# Designing a minibinder for a bacterial CN hydrolase domain-containing protein

The target is a bacterial CN hydrolase domain-containing protein.

Target sequence: MDGVLVGALICNDLWANPACTPMADPHLSQQLADQGARVIFHSVFGGRDGGSWSRGVYWPFHETNLRVRARAARTWIVTVDSCAPTDLPCSAPSGVLNPQGEWICQARDQGEELFVSDLDVA

Starting binder sequence: MKFEILPTDDPDEVRIKVKLGDKVIDFKIPKEALKDAKEIKKGNAKGYLFSSKDGNIRVFIVFKGDFLTLIRFEQDKDDPNKARVATARARLEN

Computed backbone of the complex, before any changes:
């Protein structure tokens, strides 16, 4: 086998957000899975306010979408939120979800980070 | 975080090295893979998706302003059911 087929998405490519994307949800994670992708790479550059909106609204929104999309598409998702700005907590989780929509690992919620995880992708 | 693309002894190859304190992502990729990288753009973010020739290493790097995210996914050459994921997020250093 030549390796696992992967797809890549940025921010709200994973979902529709009427505040940012006035079009219907294109289900891009599902389209990638239908093309044979088993792993989706996801990068986020989410806004954050260091307060109740980030923690109470954006974080749960991102977390829920990640879990639902991984489970619905039956793919792994590797997701990383930006550390910008470094003095505020991230507005989205970073880590690895399995095809059942379960977190395998999560990075810290703030600042620069480099982490490694070993996976069983069978 | 220090992000570098470095030469190797092979002129058709580059070394990508990312270091944050004691943690390092360090691997080699053909120069052709960088030239053939799939560009994914969203607003001011520019992403690049590329892989090794045999496909066992896949990399997605996204730049926005002075910041980057990086995902490196490497399947074990002897056991395709095993993989190592490395991720980074950082401000680019000069």
């Amino acid at each position: 086998m030549d390796g696992v087929l992967v797809g890549a998405l940025i921010c709200n490519d994973l979902w529709a957000n009427p505040a940012c994307t006035p079009m219907a949800d294109p289900h891009l994670s599902q389209q990638l899975a239908d093309q044979g992708a088993r792993v989706i790479f996801h990068s986020v550059f989410g806004g954050r306010d260091g307060g109740s909106w980030s923690r109470g609204v954006y974080w749960p929104f991102h977390e829920t979408n990640l879990r639902v999309r991984a489970r619905a598409a039956r793919t792994w998702i590797v997701t990383v939120d930006s550390c910008a700005p470094t003095d505020l907590p991230c507005s989205a989780p970073s880590g690895v979800l399995n095809p059942q929509g379960e977190w395998i690992c999560q990075a810290r919620d703030q600042g620069e980070e480099l982490f490694v995880s070993d996976l069983d992708v069978a | 975080m220090k992000f570098e693309i470095l030469p190797t002894d092979d002129p058709d190859e580059v070394r990508i090295k990312v270091k944050l304190g004691d943690k390092v992502i360090d691997f080699k990729i053909p120069k052709e893979a960088l030239k053939d990288a799939k560009e994914i753009k969203k607003g001011n973010a520019k992403g690049y998706l590329f892989s090794s020739k045999d496909g066992n290493i896949r990399v997605f790097i996204v730049f926005k302003g002075d910041f980057l995210t990086l995902i490196r996914f490497e399947q074990d050459k002897d056991d395709p059911n095993k993989a190592r994921v490395a991720t980074a997020r950082a401000r680019l250093e000069n």

Every structure and every change in binding described here is a prediction, not a measurement.

## The binder's last two strands and their neighbors

Binder Phe73 rests against target Val39, Phe41 and Val121. Is Phe73→Met likely to make the binder stickier?

Result: No, likely unchanged, so the starting design remains the parent sequence. Methionine loses target Val121 but still covers Val39 and Phe41, which suggests that a flexible hydrophobic chain can replace the ring.

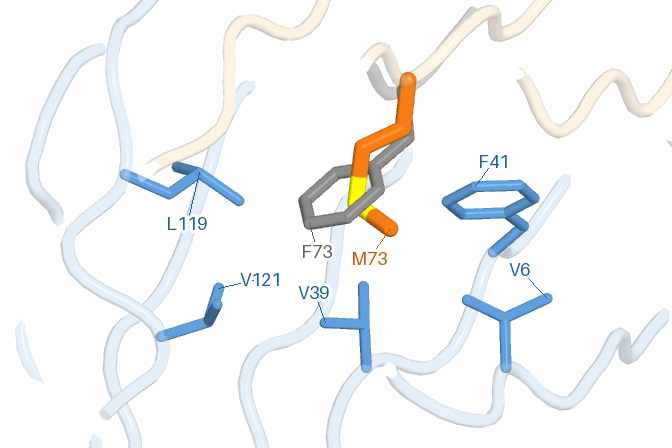
Phe73→Met near target Val39, Phe41 and Val121, with the old side chain gray, the new one orange and target residues blue. Dashes in these pictures mark polar contacts in a single prediction; only those that persist from model to model count as bonds in the text.

Binder Arg91 hydrogen-bonds to target Glu112 through its backbone. Is the Arg91→Ile variant predicted to bind more strongly?

Result: No, it appears comparable and is not kept. Isoleucine adds a contact with target Thr86 and retains the backbone bond, which probably needs no particular side chain.

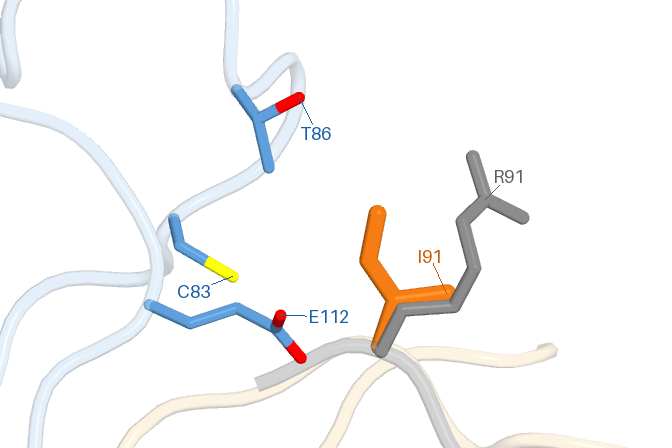
Arg91→Ile near target Cys83, Thr86 and Glu112.

Binder Leu70 grazes target Val80, and Phe73 covers its hydrophobic patch. Binder Arg89 forms a salt bridge with target Glu113 and hydrogen bonds with Ser94 and the backbones of Arg108 and Gly111. Does Leu70→Tyr + Phe73→Leu + Arg89→Gln raise, lower or preserve predicted binding?

Result: It lowers it, and the candidate is dropped. Tyrosine stays peripheral and leucine loses target Val121. Glutamine keeps the backbone pairing with target Glu113 but loses arginine's other polar bonds. That loss is the likeliest cause, though no mutation is isolated.

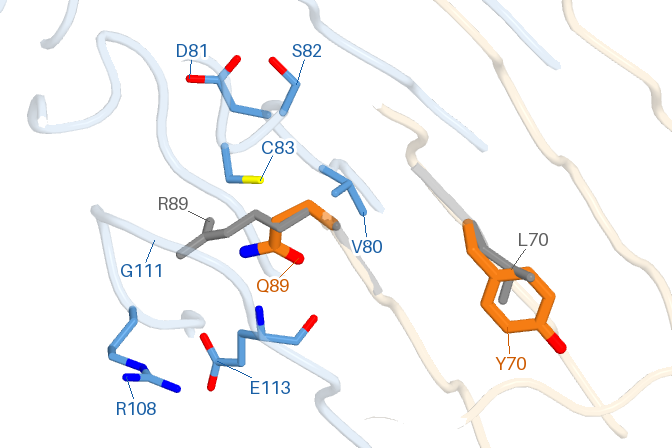
Arg89→Gln and Leu70→Tyr near target Val80, Arg108, Gly111 and Glu113.

Binder Ala86 only brushes target Phe115 and Val116. Is Ala86→Met harmful or helpful to the modelled complex?

Result: Neither; it is roughly neutral and is not kept. Methionine settles against target Val116, and binder Lys82 gains a salt bridge with target Asp120. These extra contacts apparently add little.

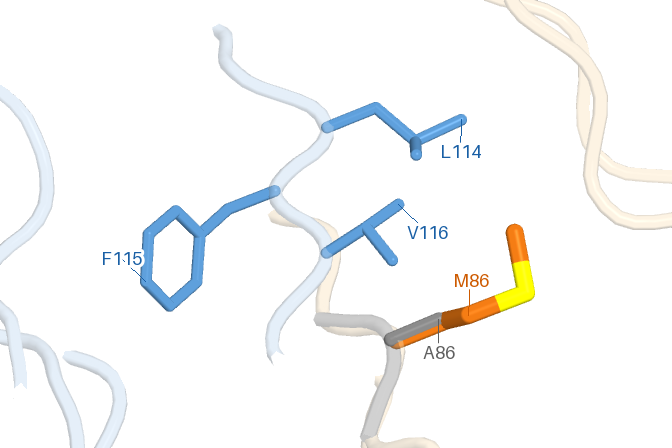
Ala86→Met near target Leu114, Phe115 and Val116.

Binder Leu20 lies across target Glu112, Glu113 and Leu114. Binder Thr87 touches target Val80 and pairs backbones with Phe115, while Arg91 makes its backbone bond. If the parent sequence acquires Leu20→Asp + Thr87→Val + Arg91→Lys, which way would predicted binding move?

Result: Probably nowhere, so the parent sequence stands. Valine, shaped much like threonine, keeps the same contacts, as does lysine. Aspartate hardly reaches the target, but binder Met1 now covers leucine's former patch and may compensate.

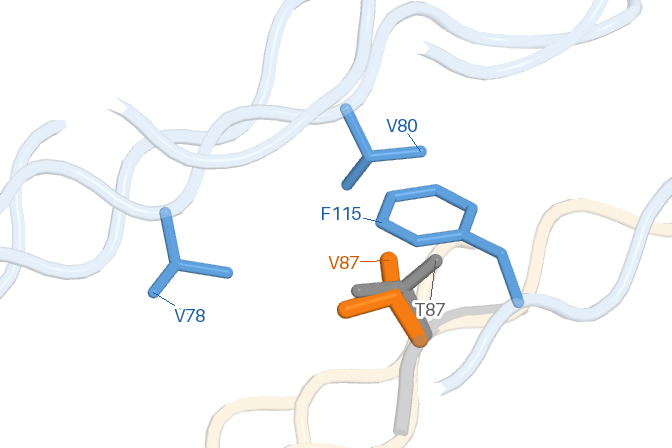
Thr87→Val near target Val78, Val80 and Phe115.

## The loops and rim of the interface

Binder Val24 skims target Leu114. Binder Lys42 touches target Ile10, hydrogen-bonds to Asn12 and forms a salt bridge with Asp13, while binder Phe67 leans on target Cys83 and Ala84. Does Val24→Ser + Lys42→Ser + Phe67→Tyr weaken or strengthen the predicted grip?

Result: Neither; the grip is essentially unchanged, and nothing is kept. Binder Ser24 stays marginal, Tyr67 keeps the ring's contacts, and Ser42 touches only target Ile10. The lysine's salt bridge seems dispensable in this combination.

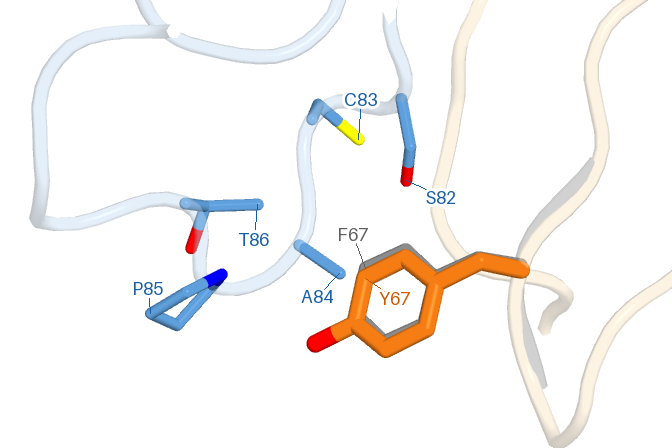
Phe67→Tyr near target Ser82, Cys83 and Ala84.

Binder Asn81, in a loop, pairs backbones with target Val121 and touches Ala122. Is Asn81→Met likely to make the binder stickier?

Result: No, likely unchanged, and the parent sequence stays. Methionine keeps both contacts, so the backbone probably does most of the work here.

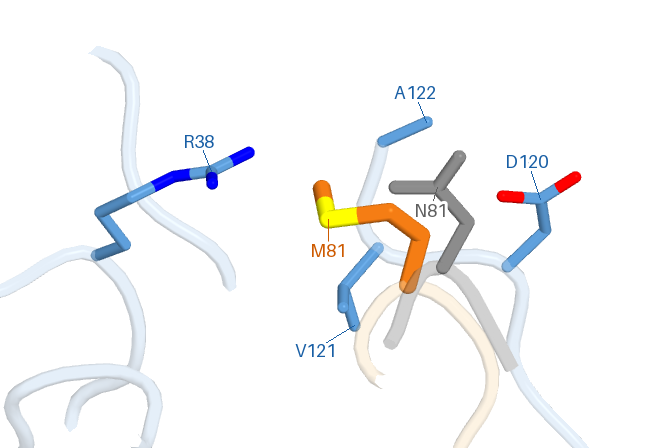
Asn81→Met near target Asp120, Val121 and Ala122.

Binder Leu20 covers target Glu112 to Leu114, binder Lys42 bonds to target Asn12 and Asp13, and binder Lys82 grazes target Leu119 and Val121. Is the Leu20→Asn + Lys42→Asn + Lys82→Met variant predicted to bind more strongly?

Result: No, it appears comparable and is set aside. Binder Asn42 hydrogen-bonds to target Asn12, Asp13 and the Ile10 backbone, plausibly making up for the salt bridge. Binder Met82 meets target Asp120, and binder Met1 again fills in where position 20 loses contact.

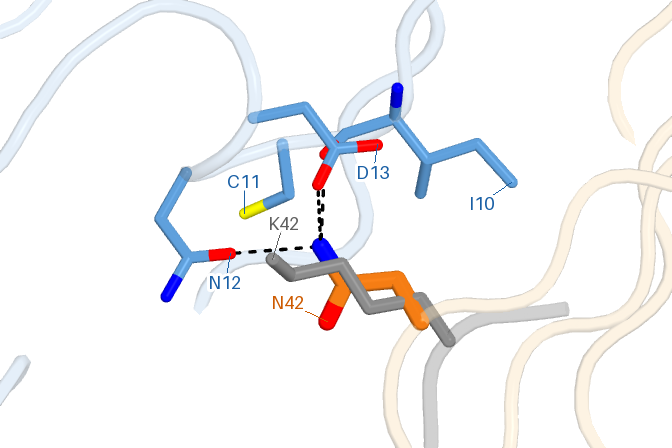
Lys42→Asn near target Ile10, Asn12 and Asp13.

Besides Lys42, the binder's polar contacts include Arg58, which bonds to the target's Val4 backbone and touches Gly3, Val6 and Phe41. Binder Thr69 bonds to target Ser43 and touches Phe45 and Val80. Does Lys42→Val + Arg58→Ile + Thr69→Ala raise, lower or preserve predicted binding?

Result: It lowers it, and the candidate is dropped. Valine retains only target Ile10, isoleucine Val6 and Phe41, and alanine Val80. None of these side chains can hydrogen-bond. Since serine is tolerated at binder position 42, the losses at 58 and 69 are more suspect, but their effects cannot be separated.

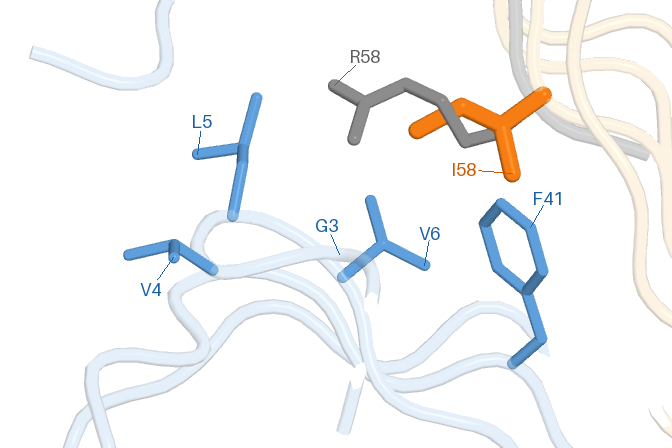
Arg58→Ile near target Gly3, Val4, Val6 and Phe41.

Binder Phe67 lays its ring against target Cys83 and Ala84. Is Phe67→Ser harmful or helpful to the modelled complex?

Result: Neither; it is roughly neutral and is not kept. Serine makes only glancing contact with target Phe45, Ser82 and Ala84, so the ring seems to contribute little.

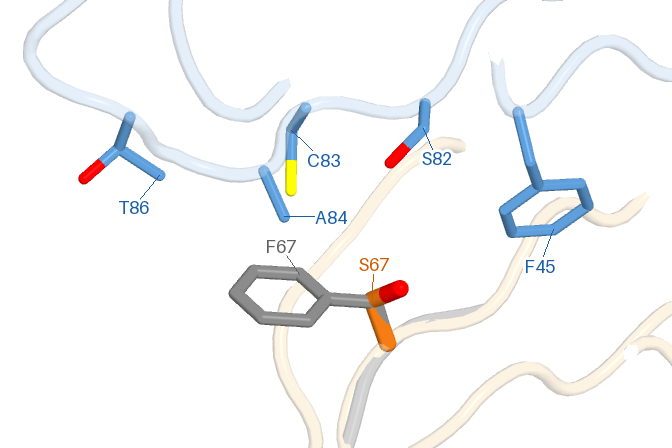
Phe67→Ser near target Phe45, Ser82, Cys83 and Ala84.

## The paired strand and the face of the sheet

Binder Thr87 sits against target Val80 and Phe115, in the strand that pairs with the target's backbone. If the parent sequence acquires Thr87→Ala, which way would predicted binding move?

Result: Upward, most likely, and this candidate becomes the parent sequence. Alanine gives up target Val80 but keeps its contact and backbone pairing with Phe115. Target Glu113 switches its salt bridge from binder Arg89 to Lys23. The contacts alone do not explain the gain. Since valine brought no benefit in its combination, a small, unbranched side chain may let the strands sit together more easily.

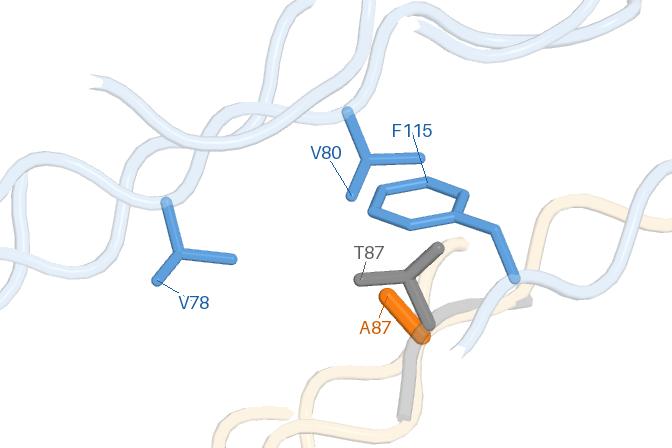
Thr87→Ala near target Val78, Val80 and Phe115.

Binder Gly55 lies in a loop without lasting target contact, Lys64 touches target Phe45, and Arg91 bonds through its backbone to target Glu112. Does Gly55→Leu + Lys64→Gln + Arg91→Phe weaken or strengthen the predicted grip?

Result: It strengthens it, and all three mutations join Ala87 in the new parent sequence. Contacts at the mutated positions are unchanged, although binder Lys2 gains a salt bridge with target Glu112 as binder Met1 lets go. The cause is unclear, and no single mutation can take the credit.

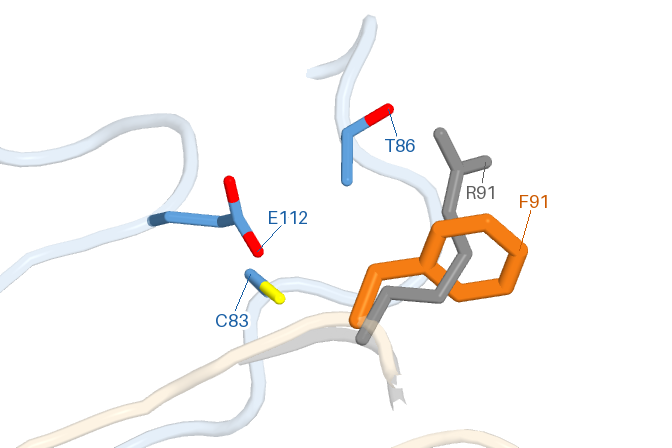
Arg91→Phe near target Cys83, Thr86 and Glu112.

Binder Ile71 nestles among target Phe41, Val78 and Val80. Is Ile71→Met likely to make the binder stickier?

Result: No, likely less sticky, so isoleucine stays. Methionine also reaches target His42 and Ser43, but binder Val62 loses target Ile10 and binder Thr69 loses target Phe45. The longer chain may disturb an already snug fit.

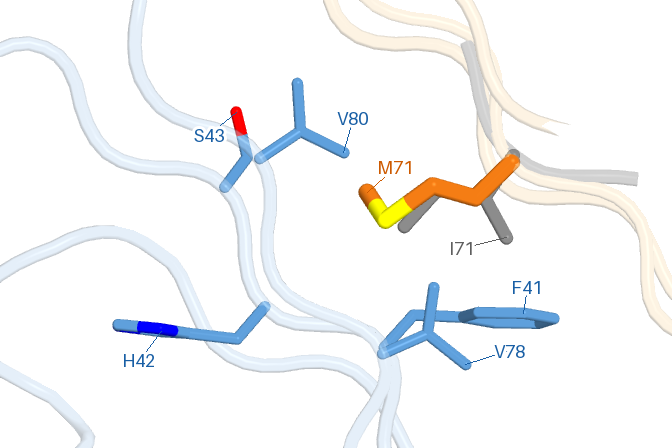
Ile71→Met near target Phe41, His42, Ser43, Val78 and Val80.

Binder Leu49 covers target Ala8 and Phe41. Is the Leu49→Lys variant predicted to bind more strongly?

Result: No, it appears to bind more weakly and is dropped. Lysine leaves both residues to touch target Val6 and bond to its backbone. That bond probably cannot repay the lost hydrophobic cover.

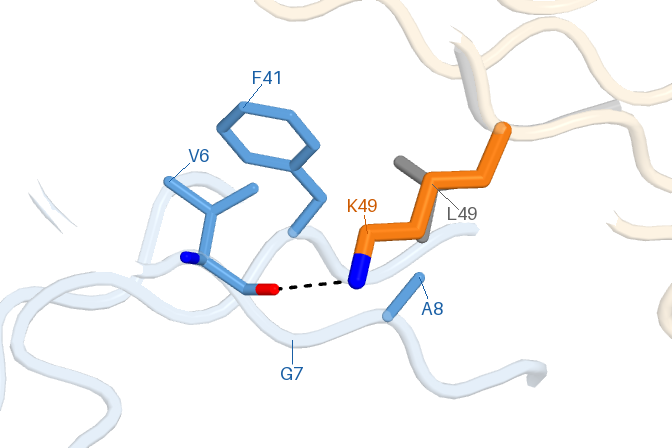
Leu49→Lys near target Val6, Ala8 and Phe41.

## Around target Leu114, Cys83 and Ile10

Binder Ala88 touches target Leu114. Does Ala88→Trp raise, lower or preserve predicted binding?

Result: It preserves it, and the parent sequence stands. Tryptophan still touches target Leu114. New backbone bonds link binder Lys53 and Asp54 to the start of the target chain, while binder Lys2 and Leu20 lose contacts at target Glu112. These shifts may cancel out.

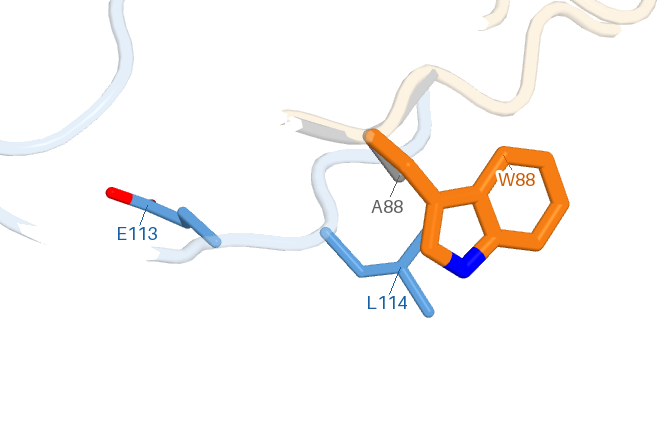
Ala88→Trp near target Glu113 and Leu114.

Binder Phe67 still leans on target Cys83 and Ala84. Is Phe67→Tyr, now on its own, harmful or helpful to the modelled complex?

Result: Neither; it is roughly neutral and is not kept. The contacts are the same and the hydroxyl finds no target partner. Together with the serine candidate, this suggests a permissive position.

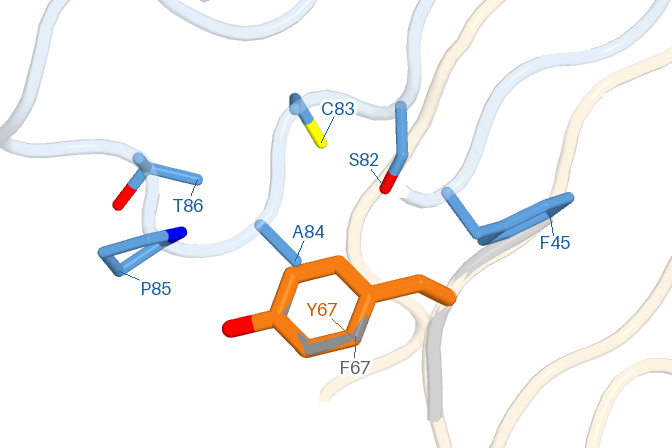
Phe67→Tyr near target Phe45, Cys83 and Ala84.

Binder Lys42 reaches target Ile10 through Asp13, Gly47 skims target Ile10, and Phe60 covers target Ala8, Ile10 and Phe41. If the parent sequence acquires Lys42→Arg + Gly47→Ala + Phe60→Arg, which way would predicted binding move?

Result: Sharply downward, most likely, and the candidate is dropped. Binder Arg42 keeps the salt bridge with target Asp13 but loses the bond to Asn12, and binder Ala47 makes no lasting contact. Binder Arg60 loses target Ile10 and brings a charge against Ala8 and Phe41. Charge on this hydrophobic patch is the likeliest cause, though it is not isolated.

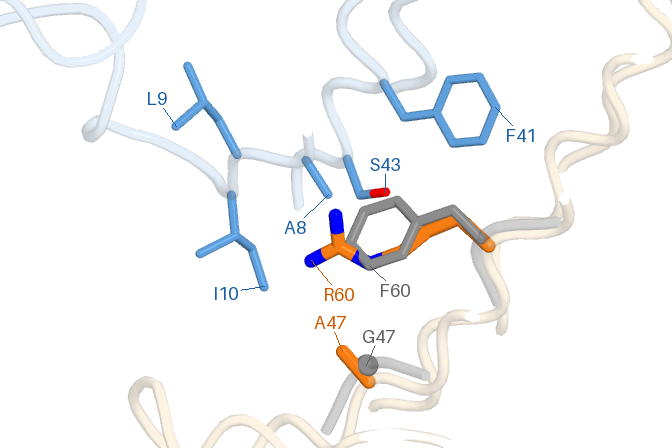
Phe60→Arg and Gly47→Ala near target Ala8, Ile10 and Phe41.

## What the target wants from a binder

The best design carries Gly55→Leu + Lys64→Gln + Thr87→Ala + Arg91→Phe. It is predicted to bind far better than the starting design, with a confidently modelled interface.

Final binder sequence: MKFEILPTDDPDEVRIKVKLGDKVIDFKIPKEALKDAKEIKKGNAKGYLFSSKDLNIRVFIVFQGDFLTLIRFEQDKDDPNKARVAAARAFLEN

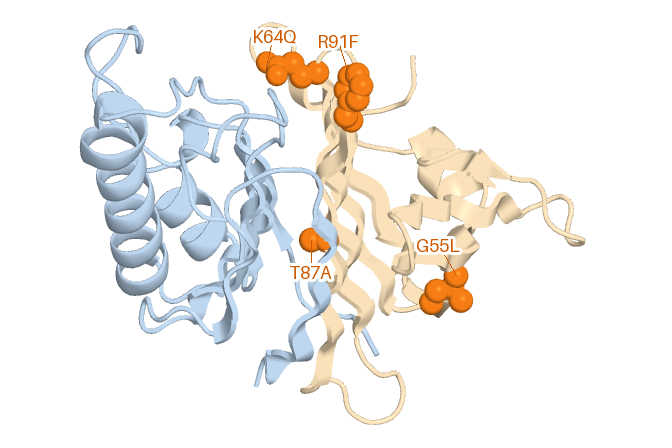
The whole final complex, with the target pale blue, the binder pale orange and side chains that differ from the start as orange spheres.

The predictions favor a binder that pairs its last strand with the target's backbone, using positions 81, 83, 85, 87 and 89 along target Val121 to Glu113. Position 87 does best with small alanine. Beside this pairing, they favor hydrophobic cover of target Ala8, Ile10, Phe41, Val78 and Val80 by binder Leu49, Phe60 and Ile71, with phenylalanine or methionine at 73.

They also favor keeping the hydrogen-bonding side chains of binder Arg58, Thr69 and Arg89, although that evidence comes from combined mutations. Binder positions 20, 42, 67, 81, 86, 88 and 91 appear more forgiving. The models argue against placing charge on the hydrophobic patch, lengthening the side chain at 71, or stripping several polar contacts at once.